Student: How does a small helical binder grip a surface that mixes aromatic and aliphatic side chains with acidic groups and exposed loop backbone? That is the problem posed by this site on a VOC family protein from Bacteroidota.

The target sequence is MKLIPYLYFEGNCEEAIDYYRVIFEGNVPYKDFYGSAPMEVPEIYKYKILHCQLDFGNNSIMACDTFPGGKINNGNGIVLSVGFENEDRATNIFNNLAVGGRVTMPFEKQFWGAYLGQVTDRFGKIWMISTNLDS

The starting 71-residue minibinder is NKESEKFRRYLRAAFHKMAQFEQNPVSEEGEKMLLSFVTSLIDAPEFEEVSEPEKKSLKKFKKKLEKLLAQ

Predicted complex (target, then binder):
């Protein structure tokens, strides 16, 4: 059994996934455009993402752009938590996710020894980045 | 092969959109696009190899979209 988050975007999915691919040093095994699928698609939708996947470490996420008129509500009830063994890598990833975003918890060492921080990125997705000090 | 693999990805994408449709309404333009997509999958030669439950689900969803767009 595997859990795979599915992220929705309102037209900037490709930009977001490429950003995460670079940040997390990941790979996009497939990316299907609306314009390449067997459907009638207006010009402005040809390069929107029908469905794709991002792999990074032992994780996967799936993503798409909504069909025209589809709206998303990112809310505040889901946080994507990523743990790292290397503090410098975790700091770098947190800082990159924070570019154009909103830091809601500064990335700092906690009383139990781990670093922890939280950021809403520029795409409205919420990330928690931590270090694993007892490994 | 590549064409069969591509058809399966599109089929999966269509089922994801079907599952989400009630929770994530789209515009009339979005409904027309989705109808075009589902119709093309049903009419594709590869559709013959789709399971009967999946065939029924796609055909039912196509009729739902046709009904919405006829309003």
């Amino acid at each position: 059994m595997k859990l795979i988050p599915y992220l929705y975007f309102e037209g900037n999915c490709e930009e977001a996934i490429d950003y995460y691919r670079v940040i997390f040093e990941g790979n996009v095994p497939y990316k299907d455009f609306y314009g390449s699928a067997p459907m009638e698609v207006p010009e402005i939708y040809k390069y929107k993402i029908l469905h794709c996947q991002l792999d990074f470490g032992n994780n996967s996420i799936m993503a798409c752009d909504t069909f025209p008129g589809g709206k998303i509500n990112n809310g505040n009830g889901i946080v994507l938590s990523v743990g790292f063994e290397n503090e410098d890598r975790a700091t770098n990833i947190f800082n990159n996710l924070a570019v154009g975003g909103r830091v809601t918890m500064p990335f700092e060492k906690q009383f139990w020894g781990a670093y922890l921080g939280q950021v809403t990125d520029r795409f409205g997705k919420i990330w928690m980045i931590s270090t694993n000090l007892d490994s | 092969n590549k064409e069969s693999e591509k058809f399966r990805r599109y089929l999966r994408a269509a089922f994801h959109k079907m599952a989400q449709f009630e929770q994530n309404p789209v515009s009339e333009e979005g409904e027309k696009m989705l109808l075009s997509f589902v119709t093309s999958l049903i009419d594709a030669p590869e559709f013959e190899e789709v399971s009967e439950p999946e065939k029924k689900s796609l055909k039912k969803f196509k009729k739902k979209l046709e009904k919405l767009l006829a309003q």

Tutor: It has to cover the greasy patches while leaving polar groups with partners. Every structure and outcome here is computed, and none is measured in an assay. We compare each design with the incumbent, the best so far.

Student: Are Y10E and A13Y tolerated without loss of affinity?

Tutor: Yes, predicted affinity is about unchanged. Position 10 loses its hydrogen bond to the target's S36 backbone and some packing, while Y13 hydrogen-bonds to target D32 and reaches H51. Gain may offset loss. Only improvements are carried forward, so the start remains the incumbent.

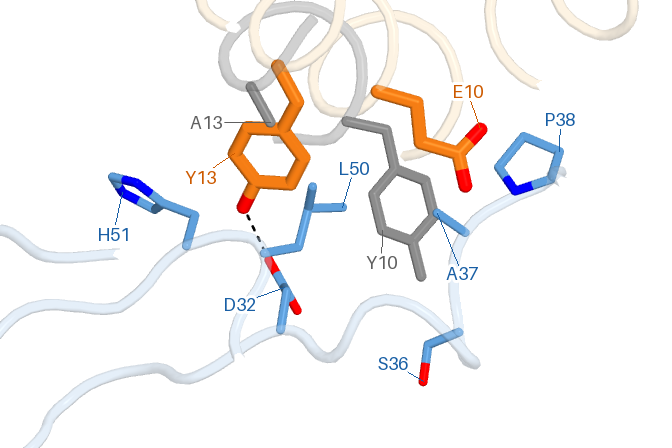
Y10E and A13Y with target D32, S36, P38 and H51, showing old side chains in gray, new ones in orange and target residues in blue. The close-ups each come from a single predicted structure, whose polar contacts are dashed; only those that persist from model to model count as bonds in the text.

Student: After P25T and G30F, does the binder bind more or less avidly?

Tutor: Apparently neither, by prediction. T25 only grazes the target, and F30 settles against target F67. That added packing may be cancelled as binder S27 loses a backbone hydrogen bond with target P68.

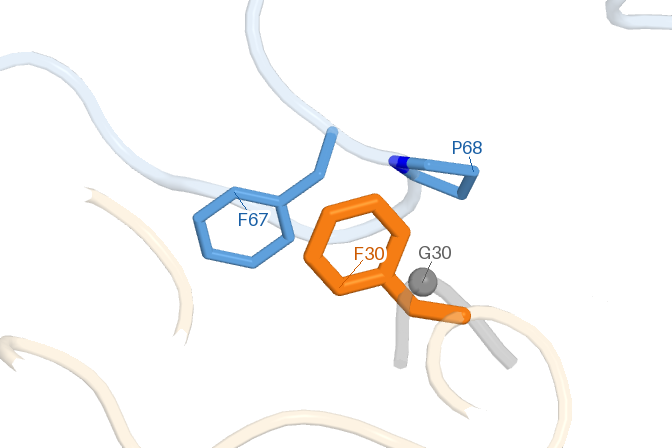
G30F beside target F67 and P68.

Student: Suppose E29I and G30L are present. Is this a poorer binder?

Tutor: Yes, it is predicted to be far poorer. L30 meets target F67, but position 29 leaves target P68. The binder's loop also lets go, V26 from target F67 and S27 from target P68, which may explain the damage.

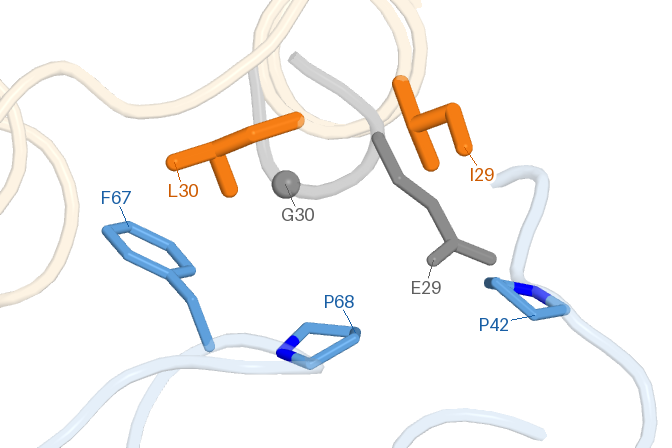
E29I and G30L with target P42, F67 and P68.

Student: Do K17M and M33I impair binding?

Tutor: Yes, modelled binding is impaired. M17 adds contact with target Y34, but I33 loses the target aromatics Y34, Y45 and F67. A short, branched side chain probably lacks methionine's reach, though neither change is isolated.

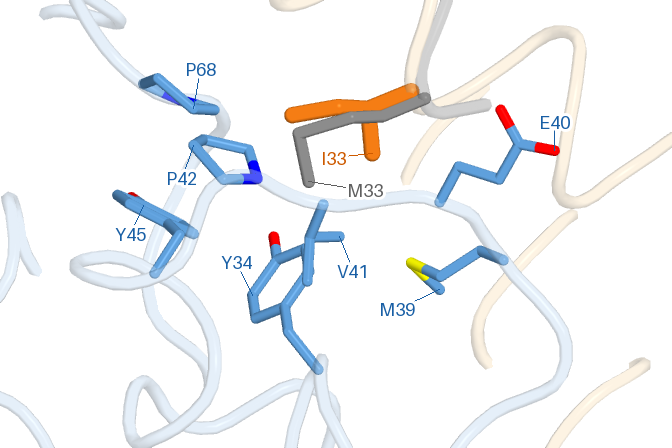
M33I among target Y34, V41, P42 and Y45.

Student: Characterise the effect of M33Y and L34R.

Tutor: Unfavourable: predicted binding suffers. R34 still touches target F67, while Y33 trades target Y34 and Y45 for E40 and V41. A rigid ring may fit this pocket less well than flexible methionine.

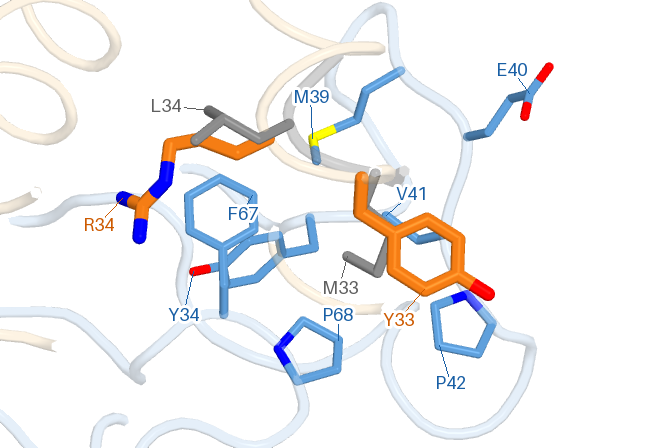
M33Y and L34R with target Y34, E40, V41 and F67.

Student: What happens if S36N, F37M and S40K are introduced?

Tutor: Computed binding decreases. N36 keeps the hydrogen bond to the target's E40 backbone, but target P38 loses both packing from position 37 and a backbone hydrogen bond from position 40. A looser hold on that proline is a plausible cause.

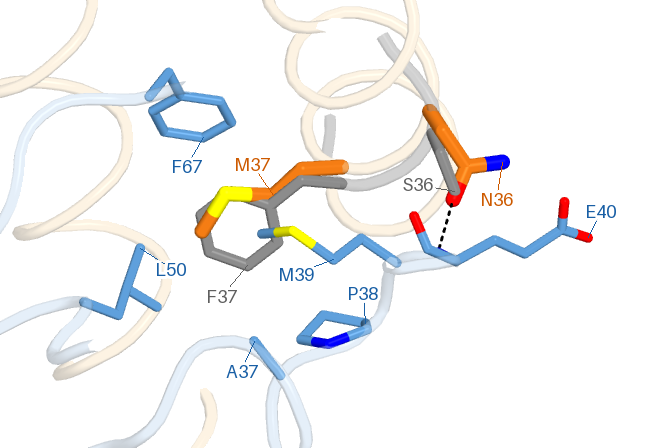
F37M and S36N near target P38, M39, E40 and L50.

Student: Are L34V, S40K and P53K tolerated?

Tutor: No, predicted affinity falls. V34 still meets target F67, and position 53 has no lasting contact either way. K40 again gives up the hydrogen bond to target P38, making it a suspect, although binder Q20 also loses its bond to target Y8.

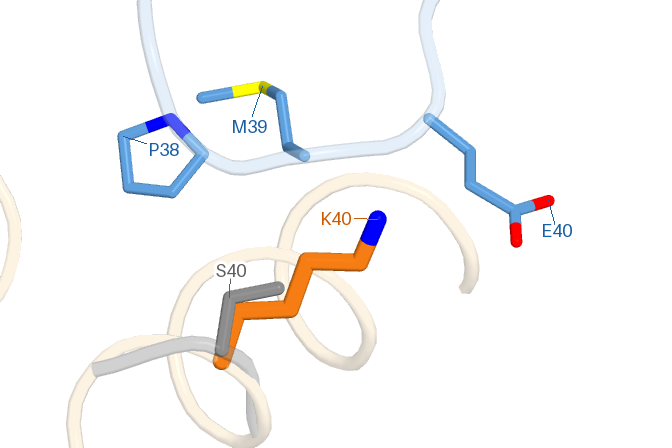
S40K beside target P38, M39 and E40.

Student: With S36E and S40N, is binding more or less avid?

Tutor: It looks unchanged in the prediction. Both replacements preserve the hydrogen bonds to the target backbone, at E40 and P38. That seems to suffice, even with E36 near the like charge of target E40.

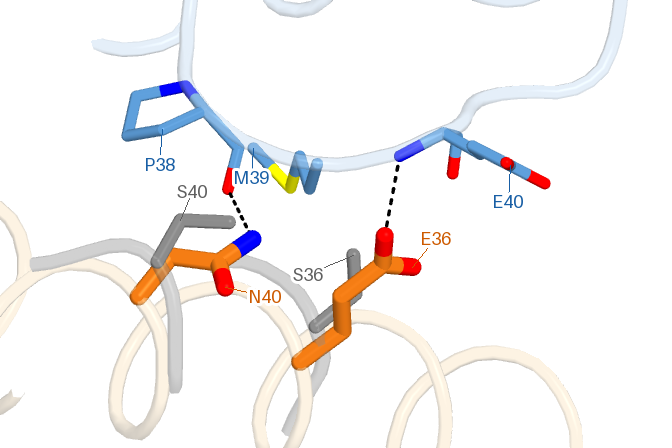
S36E and S40N along target P38, M39 and E40.

Student: Would K17R and F37P make a poorer binder?

Tutor: Yes, a far poorer one is predicted. No reliable bound arrangement emerges, so the new contacts are unknown. Proline removes the ring that covers target P38, M39 and L50 and may distort the second helix, but R17 could contribute too.

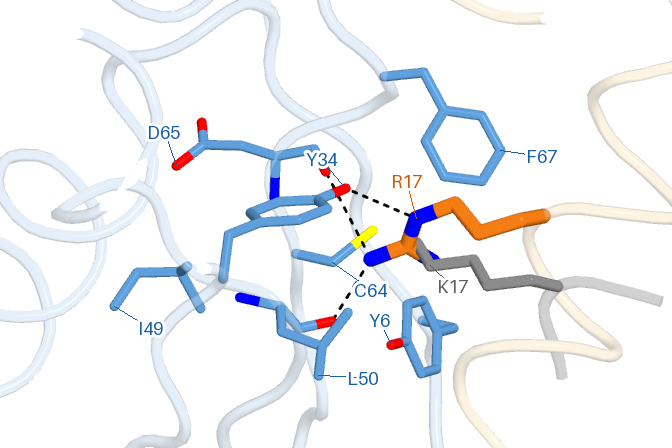
K17R with target Y34, L50, D65 and F67.

Student: Do K17H and E29L impair binding?

Tutor: No, they improve predicted binding, and this design becomes the incumbent. In the first helix, H17 keeps lysine's contact with target F67, adds C64 and hydrogen-bonds to the target's L50 backbone. L29 spans target P42 as well as P68. Both a compact polar ring and a leucine against prolines could help.

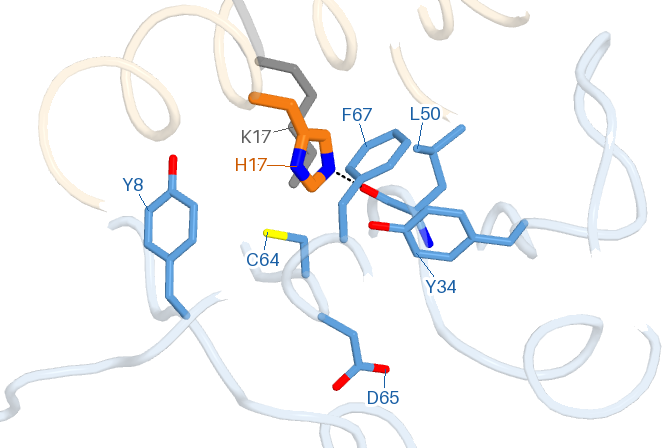
K17H among target L50, C64 and F67.

Student: How would you characterise R9K, M33I and F37K?

Tutor: Strongly unfavourable: modelled binding suffers greatly. The complex is too uncertain to read contacts from. M33 and F37 normally cover much of the target's hydrophobic surface, so shortening one and charging the other plausibly undermines it.

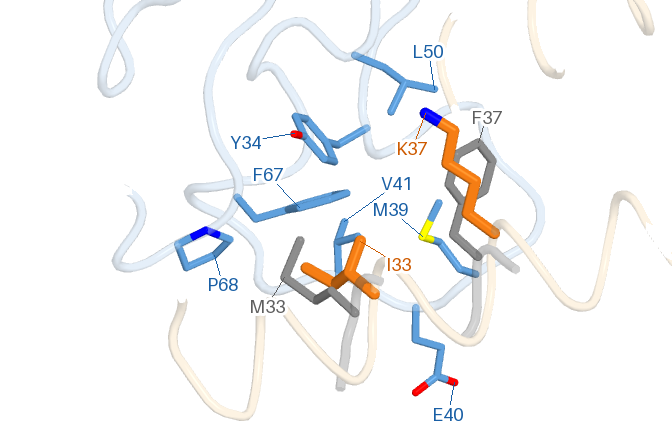
M33I and F37K with target Y34, M39, L50 and F67.

Student: What happens with F7Y and L29E?

Tutor: Predicted binding stays put, and so does the incumbent. Position 7 makes no consistent contact, and E29 keeps target P68 while losing P42. Since undoing the leucine costs so little, H17 probably supplies most of the earlier gain.

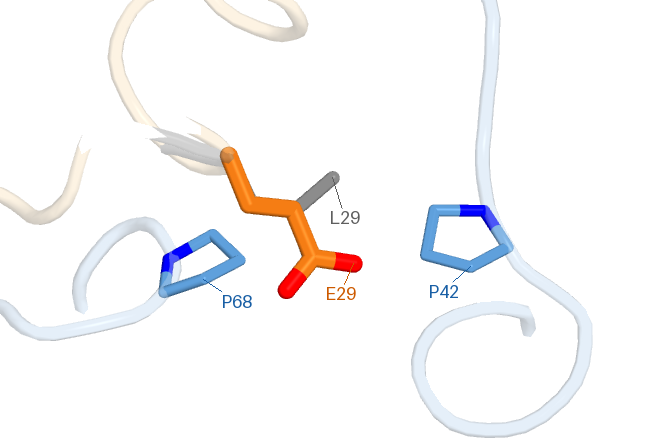
L29E beside target P42 and P68.

Student: Does affinity survive A13S and F37R?

Tutor: No, it is predicted to drop sharply. S13 loses target L50, and R37 loses target P38 while staying against M39 and L50. Placing a charge on those greasy side chains is probably costly, though serine may share the blame.

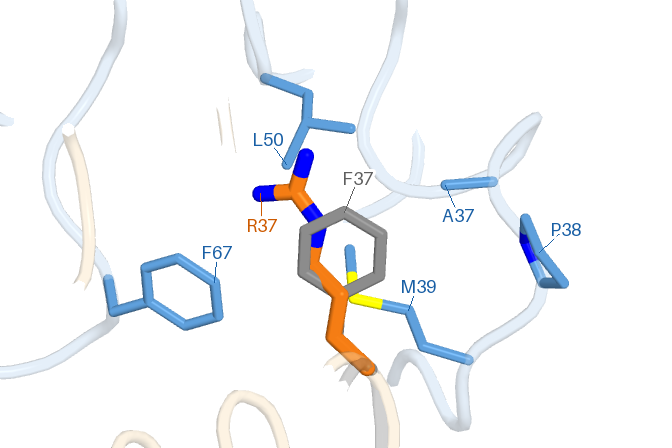
F37R near target P38, M39 and L50.

Student: After R9K, H16Q and H17L, is binding more or less avid?

Tutor: Less avid, the prediction suggests. K9 keeps the salt bridge to target D32 but leaves Y30, and Q16 still engages target Y6 and Y8. L17 finds hydrophobic partners, yet its side chain cannot hydrogen-bond to the target's L50 backbone, which may matter.

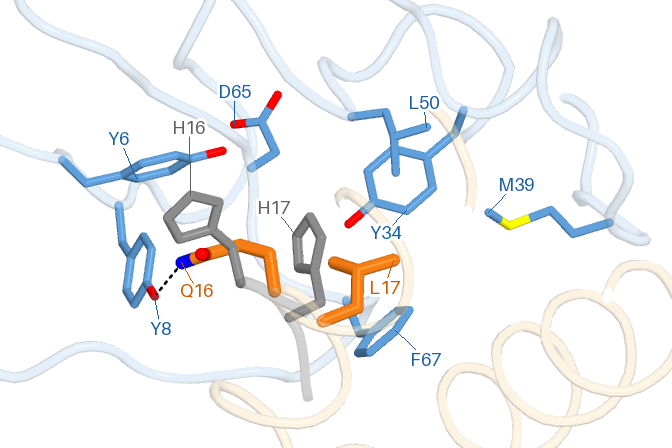
H16Q and H17L with target Y6, Y8, L50 and F67.

Student: Suppose R12F and S36Y are present. Is the binder poorer?

Tutor: No, it is expected to be about as good, so the incumbent stays. F12 touches target H51 as well as M62. Y36 loses the hydrogen bond to target E40 but lies along P38, M39 and E40, so packing may compensate.

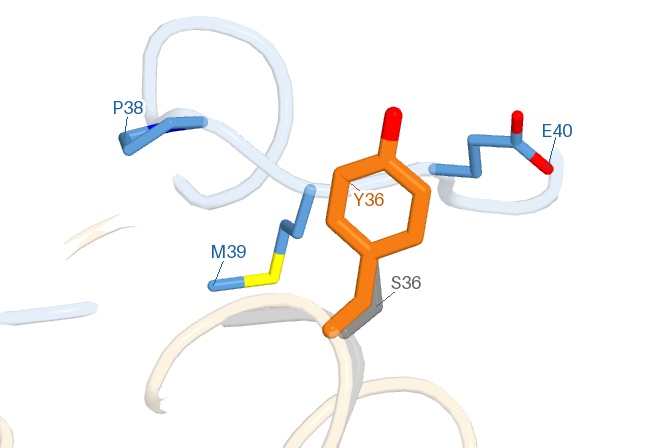
S36Y along target P38, M39 and E40.

Student: Do N24S, V26F and L34F impair binding?

Tutor: No, computed binding improves, and all three enter the incumbent. In the binder's loop, S24 gains a hydrogen bond to the target's K71 backbone, and F26 covers target G70 besides F67. F34 keeps leucine's contact with target F67, and binder Q20 also bonds to target K71. Together they seem to grip this target loop more fully.

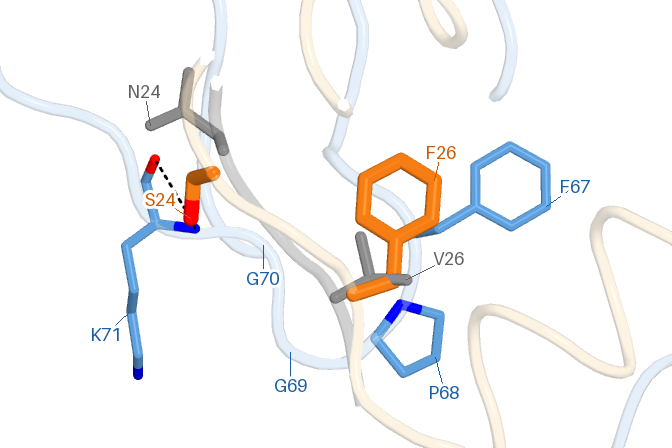
N24S and V26F beside target F67, G70 and K71.

Student: Characterise the effect of Y10K, A13S and H17W.

Tutor: Very unfavourable: predicted binding falls steeply. K10 loses target D32, L50 and the bond to the S36 backbone, while S13 loses target H51. Bulky W17 reaches target Y8 and T66 but forfeits the L50 backbone bond, and may displace binder Q20 from its partners.

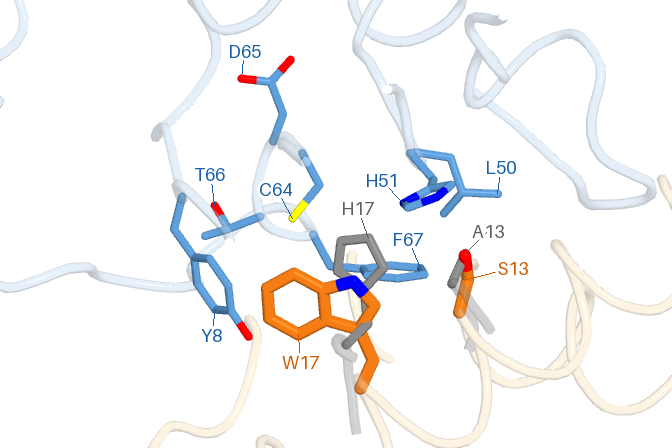
H17W and A13S among target Y8, L50, H51 and T66.

Student: What happens on introducing H17K and F26V?

Tutor: Modelled binding decreases. K17 hydrogen-bonds to target Y34 and the D65 backbone, but gives up C64 and the L50 bond, and V26 no longer reaches target G70. These reversions support keeping the two rings, without separating their contributions.

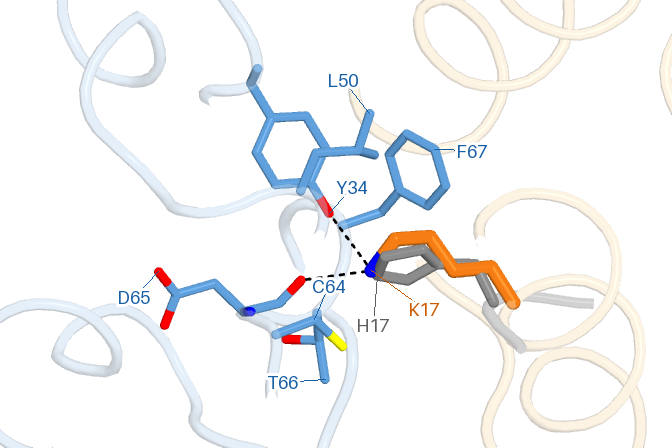
H17K with target Y34, L50, C64 and D65.

Student: Are R12E and Q20F tolerated without loss of affinity?

Tutor: Yes, and predicted affinity even improves, so both are kept. E12 touches target H51 and M62 just as arginine does, so its contacts explain nothing. F20 gives up the bond to target K71, keeps Y8 and adds T66, G70 and I72. That broader packing may be responsible, though the charge reversal could also contribute.

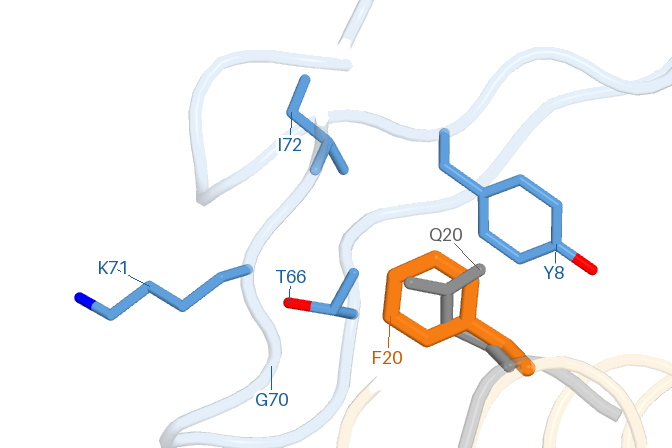
Q20F among target Y8, T66, G70 and I72.

Student: Which design is best overall?

Tutor: The one carrying R12E, K17H, Q20F, N24S, V26F, E29L and L34F. It is predicted to bind far better than the start, with a confidently modelled interface.

Its sequence is NKESEKFRRYLEAAFHHMAFFEQSPFSELGEKMFLSFVTSLIDAPEFEEVSEPEKKSLKKFKKKLEKLLAQ

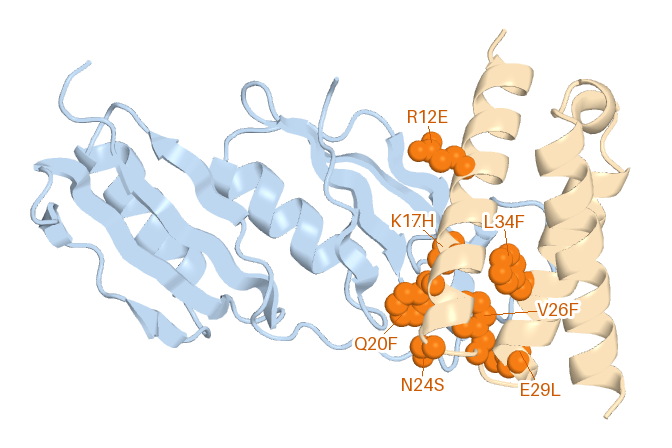
The whole final complex, with the target pale blue, the binder pale orange and side chains that differ from the start as orange spheres.

Student: So what does this target want from a binder?

Tutor: The predictions favor a hydrophobic centre on the second helix: flexible M33 among target Y34, Y45 and F67, and aromatic F37 over target P38, M39 and L50. They also favor phenylalanines at binder positions 20, 26 and 34, around the target loop bearing F67, though each arrives alongside other changes.

Around that centre, the favored designs hydrogen-bond to target backbone through binder Y10, H17, S24, S27 and a small polar residue at 40, while binder R9 pairs with target D32. Binder positions 12 and 36 accept varied chemistry, and 29 takes leucine or glutamate.

The predictions argue against charge or proline at 37, isoleucine or tyrosine at 33, lysine at 40, replacing histidine at 17, and changes that pull the binder's loop off target F67 and P68.